# Designing a minibinder for a DUF1801 protein

The target is a DUF1801 domain-containing protein from Maritimibacter.

Target sequence: MSMPDPHTEYLARLPADQCAALTALSARIRTRLPRAEACISYAMPAFRVTSSTGKPAIAAGFAAFTRHLGFYPFSGSIVPQLAPRLAKAGFKTSKSGVTFTPGHPLPDWALDDLIRLRLAEIG

Starting binder: QADRERKRALKRYFRRLYQRIAQEHGLDVKKMEFVVDLFEDLVENGDYTEEQFEELEEAMLYALKNQ

Modelled complex:
């Protein structure tokens, strides 16, 4: 795409391992959301989709912190549904997000379920 | 120590501001739960400069007022 990717500046500022990890995550999200528009929401990289009724909504976002990374489905109701399984797989969670690291990326089942549940909420 | 207290103060400030905005607009605080949780996560996990925090605060206020 010839248009600038709004995530580029955010990713370029990160340490190499975090940049590589979030670049890879972005590609995995785009595979699952091929028509989503990349954007910045709440000062983080995110992906906007359009609901079945034509309303825009954020389906996924991610952020980097000093010691870890976060994935956010932009809903307070999704991560809690997966929290026991995520905890068994070694991932710390909150109501809004899942914490991971460059050396311990989110598994495909987690990304699949987080996105699927959020898309179901959006409609 | 000082960083932990700064983060607690920011979370407390944001929570009070969010509640005040919700009261002014008659919003149900529980329906806004993800915005509060997201911001608390970002504050807890991030090392924000004052300028970056002001940008996050403005983004939150805009989102809350345009629900």
């Amino acid at each position: 795409m010839s248009m600038p990717d709004p995530h580029t500046e955010y990713l370029a500022r990160l340490p190499a391992d975090q940049c590589a990890a979030l670049t890879a995550l972005s590609a995995r999200i785009r595979t699952r959301l091929p028509r989503a528009e990349a954007c910045i929401s709440y000062a983080m990289p995110a992906f906007r989709v359009t609901s079945s009724t034509g309303k825009p909504a954020i389906a996924a976002g991610f952020a980097a912190f000093t010691r870890h990374l976060g994935f956010y489905p932009f809903s307070g109701s999704i991560v809690p549904q997966l929290a026991p399984r995520l905890a068994k797989a070694g991932f710390k969670t909150s109501k809004s997000g899942v914490t991971f690291t460059p050396g311990h990326p989110l598994p495909d089942w987690a990304l699949d379920d987080l996105i699927r549940l959020r898309l179901a909420e959006i409609g | 120590q000082a960083d932990r207290e700064r983060k607690r103060a920011l979370k407390r400030y944001f929570r009070r501001l969010y509640q005040r905005i919700a009261q002014e607009h008659g919003l149900d605080v529980k329906k806004m739960e993800f915005v509060v949780d997201l911001f608390e996560d970002l504050v807890e996990n991030g090392d924000y400069t004052e300028e970056q925090f002001e940008e996050l605060e403005e983004a939150m206020l805009y989102a809350l007022k345009n629900q």

Every structure and binding effect here is inferred by computation, not observed in an experiment.

## Helix 2 and the target's loops

We begin with F34I and A59I, and predicted affinity falls. In the template, our best design so far, Phe34 of helix 2 rests against the target's Phe74 and Ser75, while Ala59 of helix 3 makes no lasting contact. The variant cannot be placed reliably, so we cannot tell which substitution is responsible.

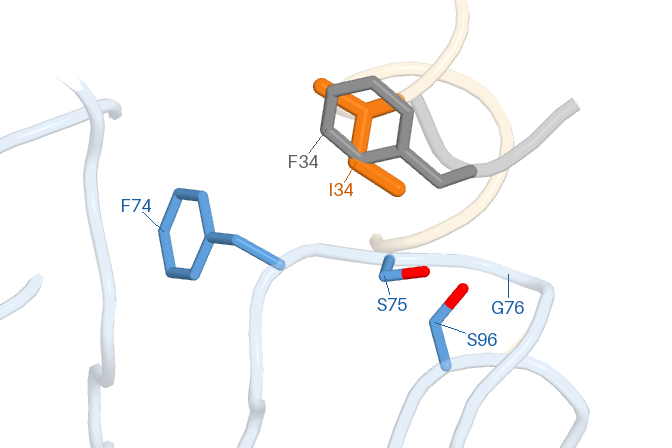
F34I near the target's Phe74 and Ser75, with the old side chain gray, the new one orange and target residues blue. In every panel, a dashed line is a polar contact in that particular model; a bond that most other predictions lack is treated as absent in the text.

Next come D37Q and L42V, both on helix 2. Predicted affinity drops. The template's Asp37 lies against the target's Lys95 and makes a backbone hydrogen bond to Ser96, and its Leu42 meets the target's Met44 and Phe65. Valine may be too short for that hydrophobic patch, but the variant's position is uncertain.

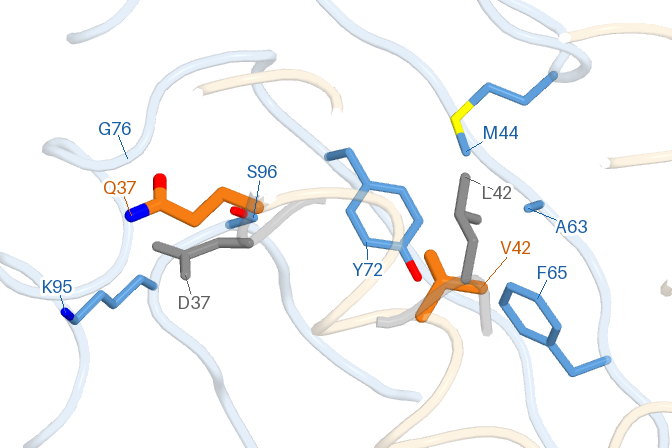
L42V and D37Q with the target's Met44, Phe65, Lys95 and Ser96.

With L38K and D41N, predicted affinity also falls. The binder's Leu38 nestles among the target's Tyr42, Met44 and Tyr72, and its Asp41 hydrogen-bonds to Ser94 and Ser96. No dependable binding mode emerges for the variant. Burying a lysine is probably costly, and asparagine may be a weaker partner for the serines.

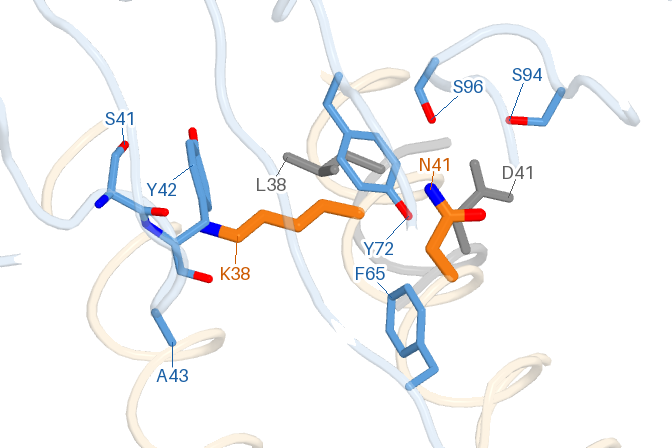
L38K and D41N, overlaid on the earlier design's pose, near the target's Tyr42, Tyr72, Ser94 and Ser96.

Pairing F34Y with D37N lowers predicted affinity. These look like modest changes: a hydroxyl on the ring facing the target's Phe74, and an amide replacing the charge beside its Lys95. Yet the docking becomes uncertain, leaving no new contacts to interpret.

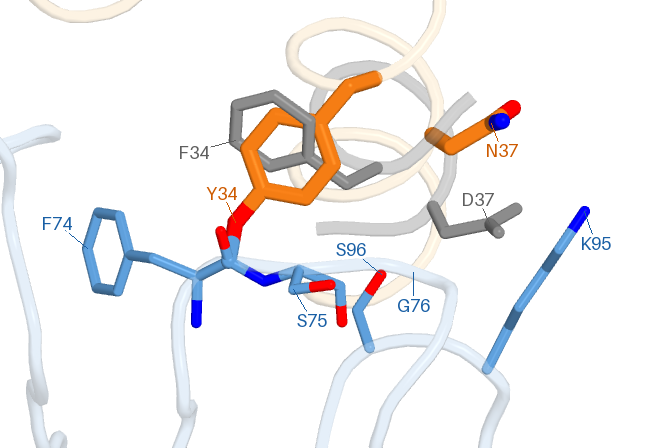
F34Y and D37N beside the target's Phe74, Ser75 and Lys95.

The following step combines D37Q with L42S, and predicted affinity falls. Again there is no trustworthy placement. Serine offers the target's Met44 and Phe65 little hydrophobic surface, although D37Q, shared with the valine variant, could explain both losses.

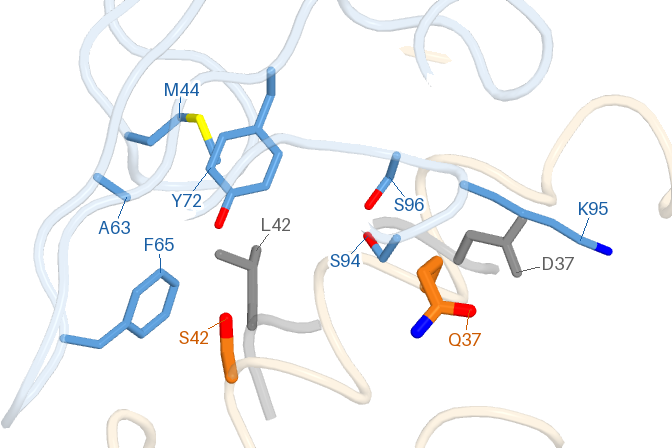
D37Q and L42S near the target's Met44, Phe65 and Lys95.

## The surface around the target's Phe65 and Phe74

Now take L42F and L64A: predicted affinity rises. The binder's Phe42 keeps leucine's contacts with the target's Met44 and Phe65 and also reaches Tyr72, plausibly filling the patch better. On helix 3, Ala64 grazes the target's Tyr42, where Leu64 had no stable contact. Although Asp37 loses its backbone bond to the target's Ser96, the pair enters the template.

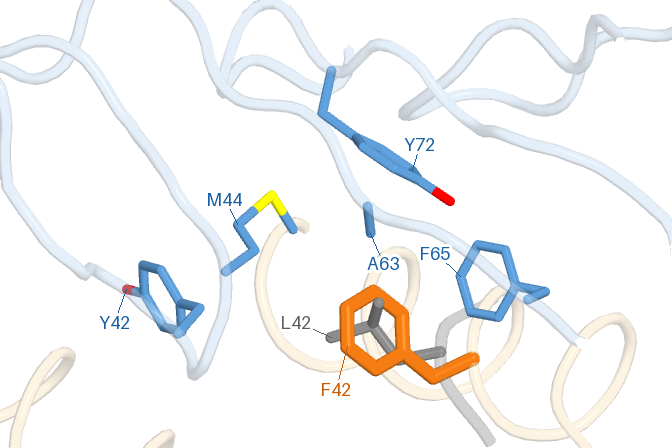
L42F among the target's Met44, Phe65 and Tyr72.

F34L with A64G brings a steep fall in predicted affinity. The template's Phe34 touches the target's Tyr42, Phe74, Ser75 and Ser96, and the variant has no convincing arrangement. Leucine may not replace the ring's broad face, and glycine may loosen helix 3.

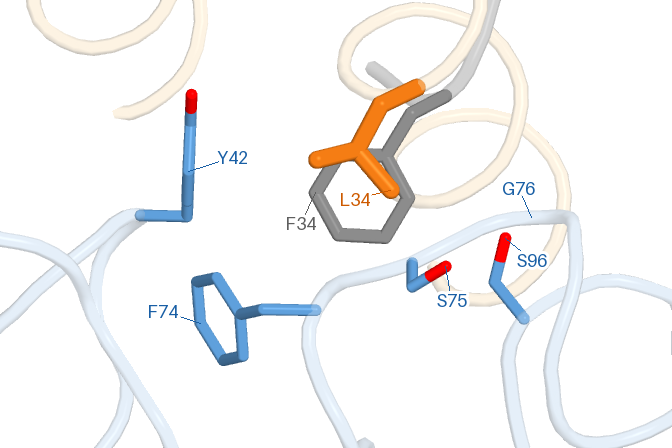
F34L near the target's Tyr42, Phe74, Ser75 and Ser96.

We turn to N45A and D47T, and predicted affinity goes down. The binder's Asn45, late in helix 2, contacts the target's Phe65 and hydrogen-bonds to His68, while Asp47, in the following loop, only brushes Thr66. The variant's placement is unresolved, but alanine can neither form that bond nor cover much surface.

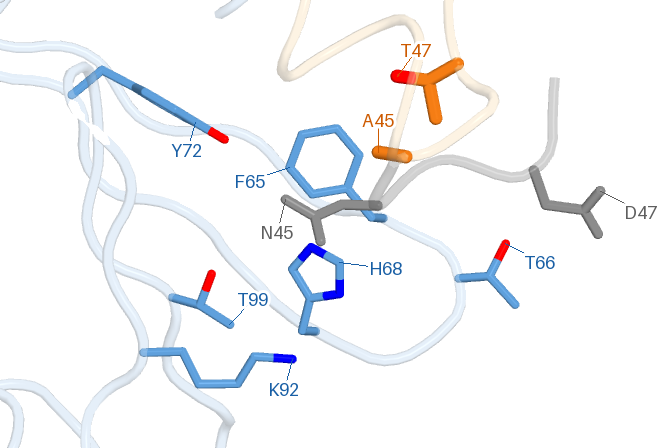
N45A and D47T near the target's Phe65, Thr66 and His68.

For N45L together with M60F, predicted affinity rises. The binder's Leu45 gives up the bond to the target's His68 and lies against Phe65 and Thr99, suggesting that nonpolar bulk can replace it. On helix 3, Phe60 meets the target's Tyr42, as methionine did.

Nearby, the binder's Phe42 gains the target's Ala63 and Leu38 makes a backbone bond to Ser96, while Asp37 and Asp41 lose their packing against Lys95 and Tyr72, respectively. We carry both substitutions forward without knowing which matters more.

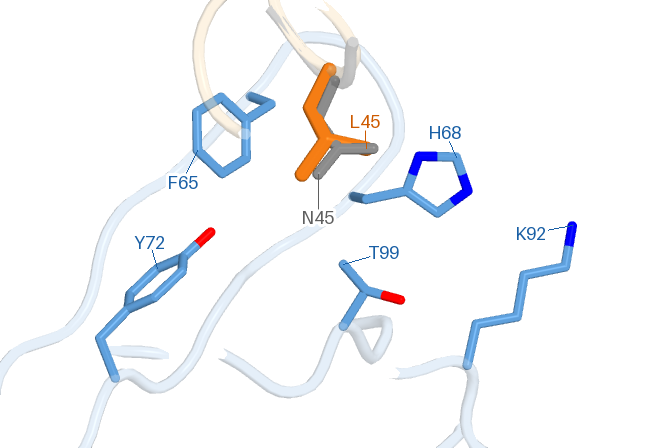
N45L with the target's Phe65, His68 and Thr99.

Then we have F34A and Q67N, for which predicted affinity falls. The binder's Ala34 loses the target's Phe74 and Ser75 and merely skims Gly76 and Ser96. At the binder's C-terminus, Asn67 loses glutamine's faint contact with the target's Tyr42. Asp37 returns to the target's Lys95, but that apparently cannot compensate, and the missing ring seems the likelier cost.

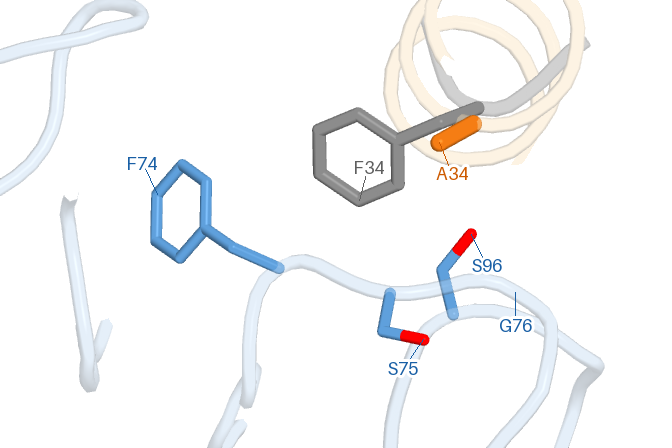
F34A beside the target's Phe74, Ser75, Gly76 and Ser96.

F42Y and F60Y each add a hydroxyl, and predicted affinity falls sharply. The tyrosine at binder position 42 hydrogen-bonds to the backbone of the target's Ala43 and keeps Met44 and Phe65, but loses the target's Ala63 and Tyr72. The binder's Tyr60 still meets the target's Tyr42, while Leu38 loses its bond to Ser96. The new hydrogen bond may come at the expense of close packing.

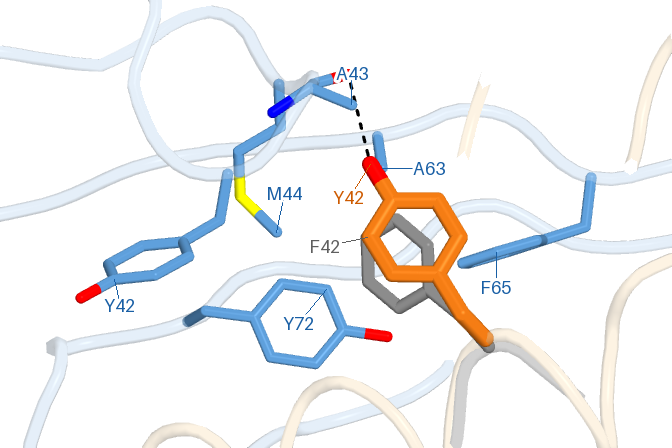
F42Y with the target's Ala43, Met44, Ala63, Phe65 and Tyr72.

## The target's Tyr42 and its neighbours

Our next step is Y18I with A63S. Predicted affinity rises. Binder position 18, on helix 1, has no persistent target contact before or after. On helix 3, Ser63 keeps alanine's contact with the target's Tyr42 and adds a hydrogen bond to its backbone.

Around it, the binder's Ala64 gains a backbone bond to that tyrosine, Phe34 touches it again, and Gln67 bonds to the target's Ser41. A small hydroxyl seems to suit this loop edge, though Ile18 could help indirectly. Both join the template.

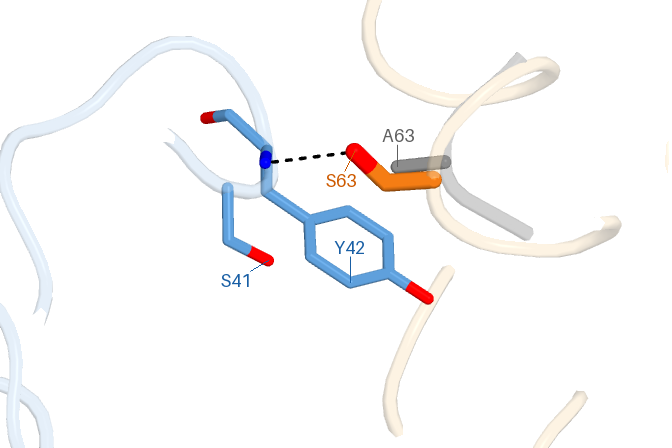
A63S next to the target's Ser41 and Tyr42.

Combining F34Y and L38N makes predicted affinity plunge. In the template, Phe34 and Leu38 share the target's Tyr42, with the former also on Phe74 and Ser75 and the latter on Met44 and Tyr72. The variant finds no reliable seat, perhaps because both substitutions bring polar groups into a largely hydrophobic contact.

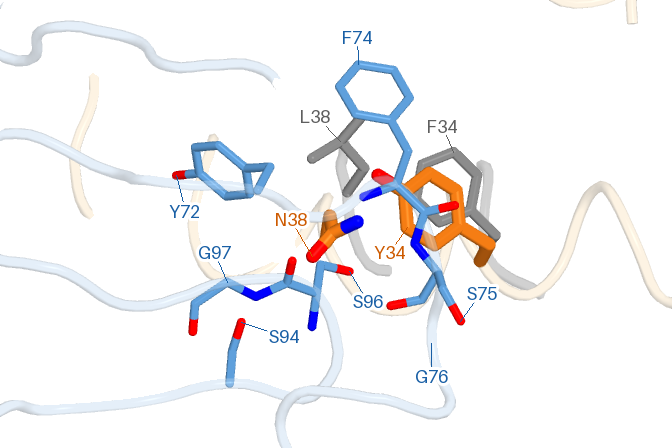
F34Y and L38N, superimposed on the earlier design's pose, near the target's Tyr72, Phe74 and Ser75.

With F42L and Q67D, predicted affinity is essentially unchanged. The binder's Leu42 retains the target's Met44 and Phe65 but loses Ala63 and Tyr72. Its Asp67 keeps the bond to the target's Ser41, forms a salt bridge with Arg48 and touches Ile58. These changes may offset each other, or both may matter little. The template stays as it is.

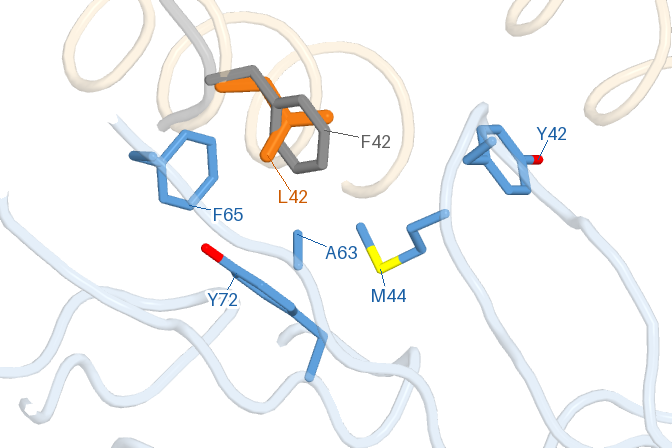
F42L among the target's Met44, Ala63, Phe65 and Tyr72.

Predicted affinity falls with F34W and L45I. The binder's Trp34 holds the target's Tyr42 and Phe74 but loses Ser75, and Ile45 holds Phe65 but loses Thr99. Leu38 gains contact with the target's Ser96, while Gln67 loses its bond to Ser41. Both new side chains are hydrophobic, so shape probably matters too.

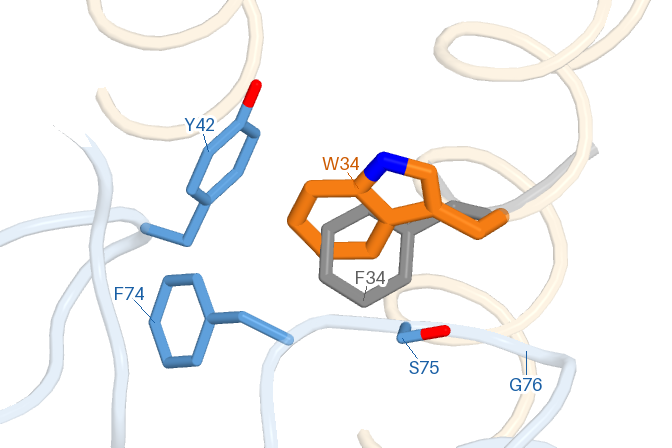
F34W against the target's Tyr42, Phe74 and Ser75.

F42W and A59G give a large drop in predicted affinity. The binder's Trp42 contacts the target's Met44, Ala63 and Phe65 but misses Tyr72, and may be too bulky to settle in. Gly59 loses alanine's contact with the target's Ala43 and could also destabilize helix 3.

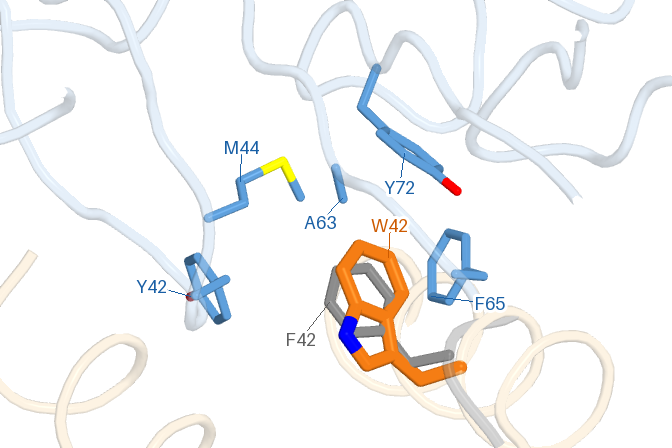
F42W with the target's Met44, Ala63, Phe65 and Tyr72.

## The whole interface

The best design is the template carrying Y18I, L42F, N45L, M60F, A63S and L64A. Its predicted affinity is far above that of the start, and its interface is modelled with confidence.

Final binder: QADRERKRALKRYFRRLIQRIAQEHGLDVKKMEFVVDLFEDFVELGDYTEEQFEELEEAFLYSAKNQ

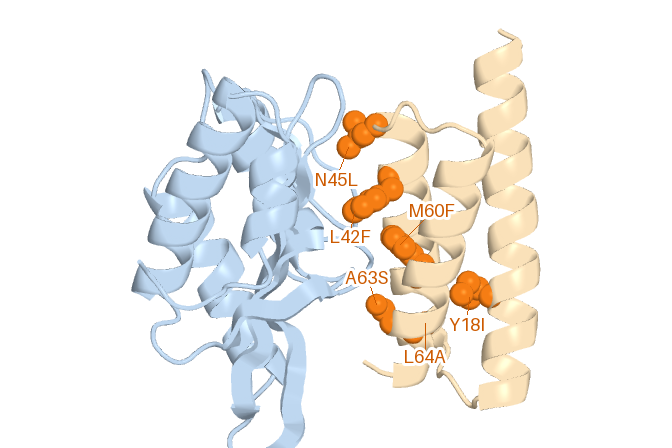
The final complex, with the target pale blue, the binder pale orange and side chains that differ from the start as orange spheres.

So what does this target want? Substitutions always came in pairs, so individual preferences remain inferences. The predictions favor a hydrophobic face on helix 2: Phe34 against the target's Tyr42, Phe74 and Ser75, Val35 against Tyr42, Leu38 among Tyr42, Met44 and Tyr72, and Leu45 on Phe65 and Thr99. Binder position 42 suits phenylalanine, which spans the target's Met44, Ala63, Phe65 and Tyr72, though leucine holds level alongside Asp67.

On helix 3, the predictions favor Phe60, Ser63 and Ala64 around the target's Tyr42, with Ala59 against its Ala43. Polar residues complete the edges: the binder's Asp41 bonds to the target's Ser94, Asp47 to Thr66, and Gln67 or Asp67 to Ser41.

The predictions argue against replacing the binder's Phe34, putting polar or charged groups at position 38, or introducing glycine into helix 3. At position 42, they disfavor side chains smaller than leucine or larger than phenylalanine.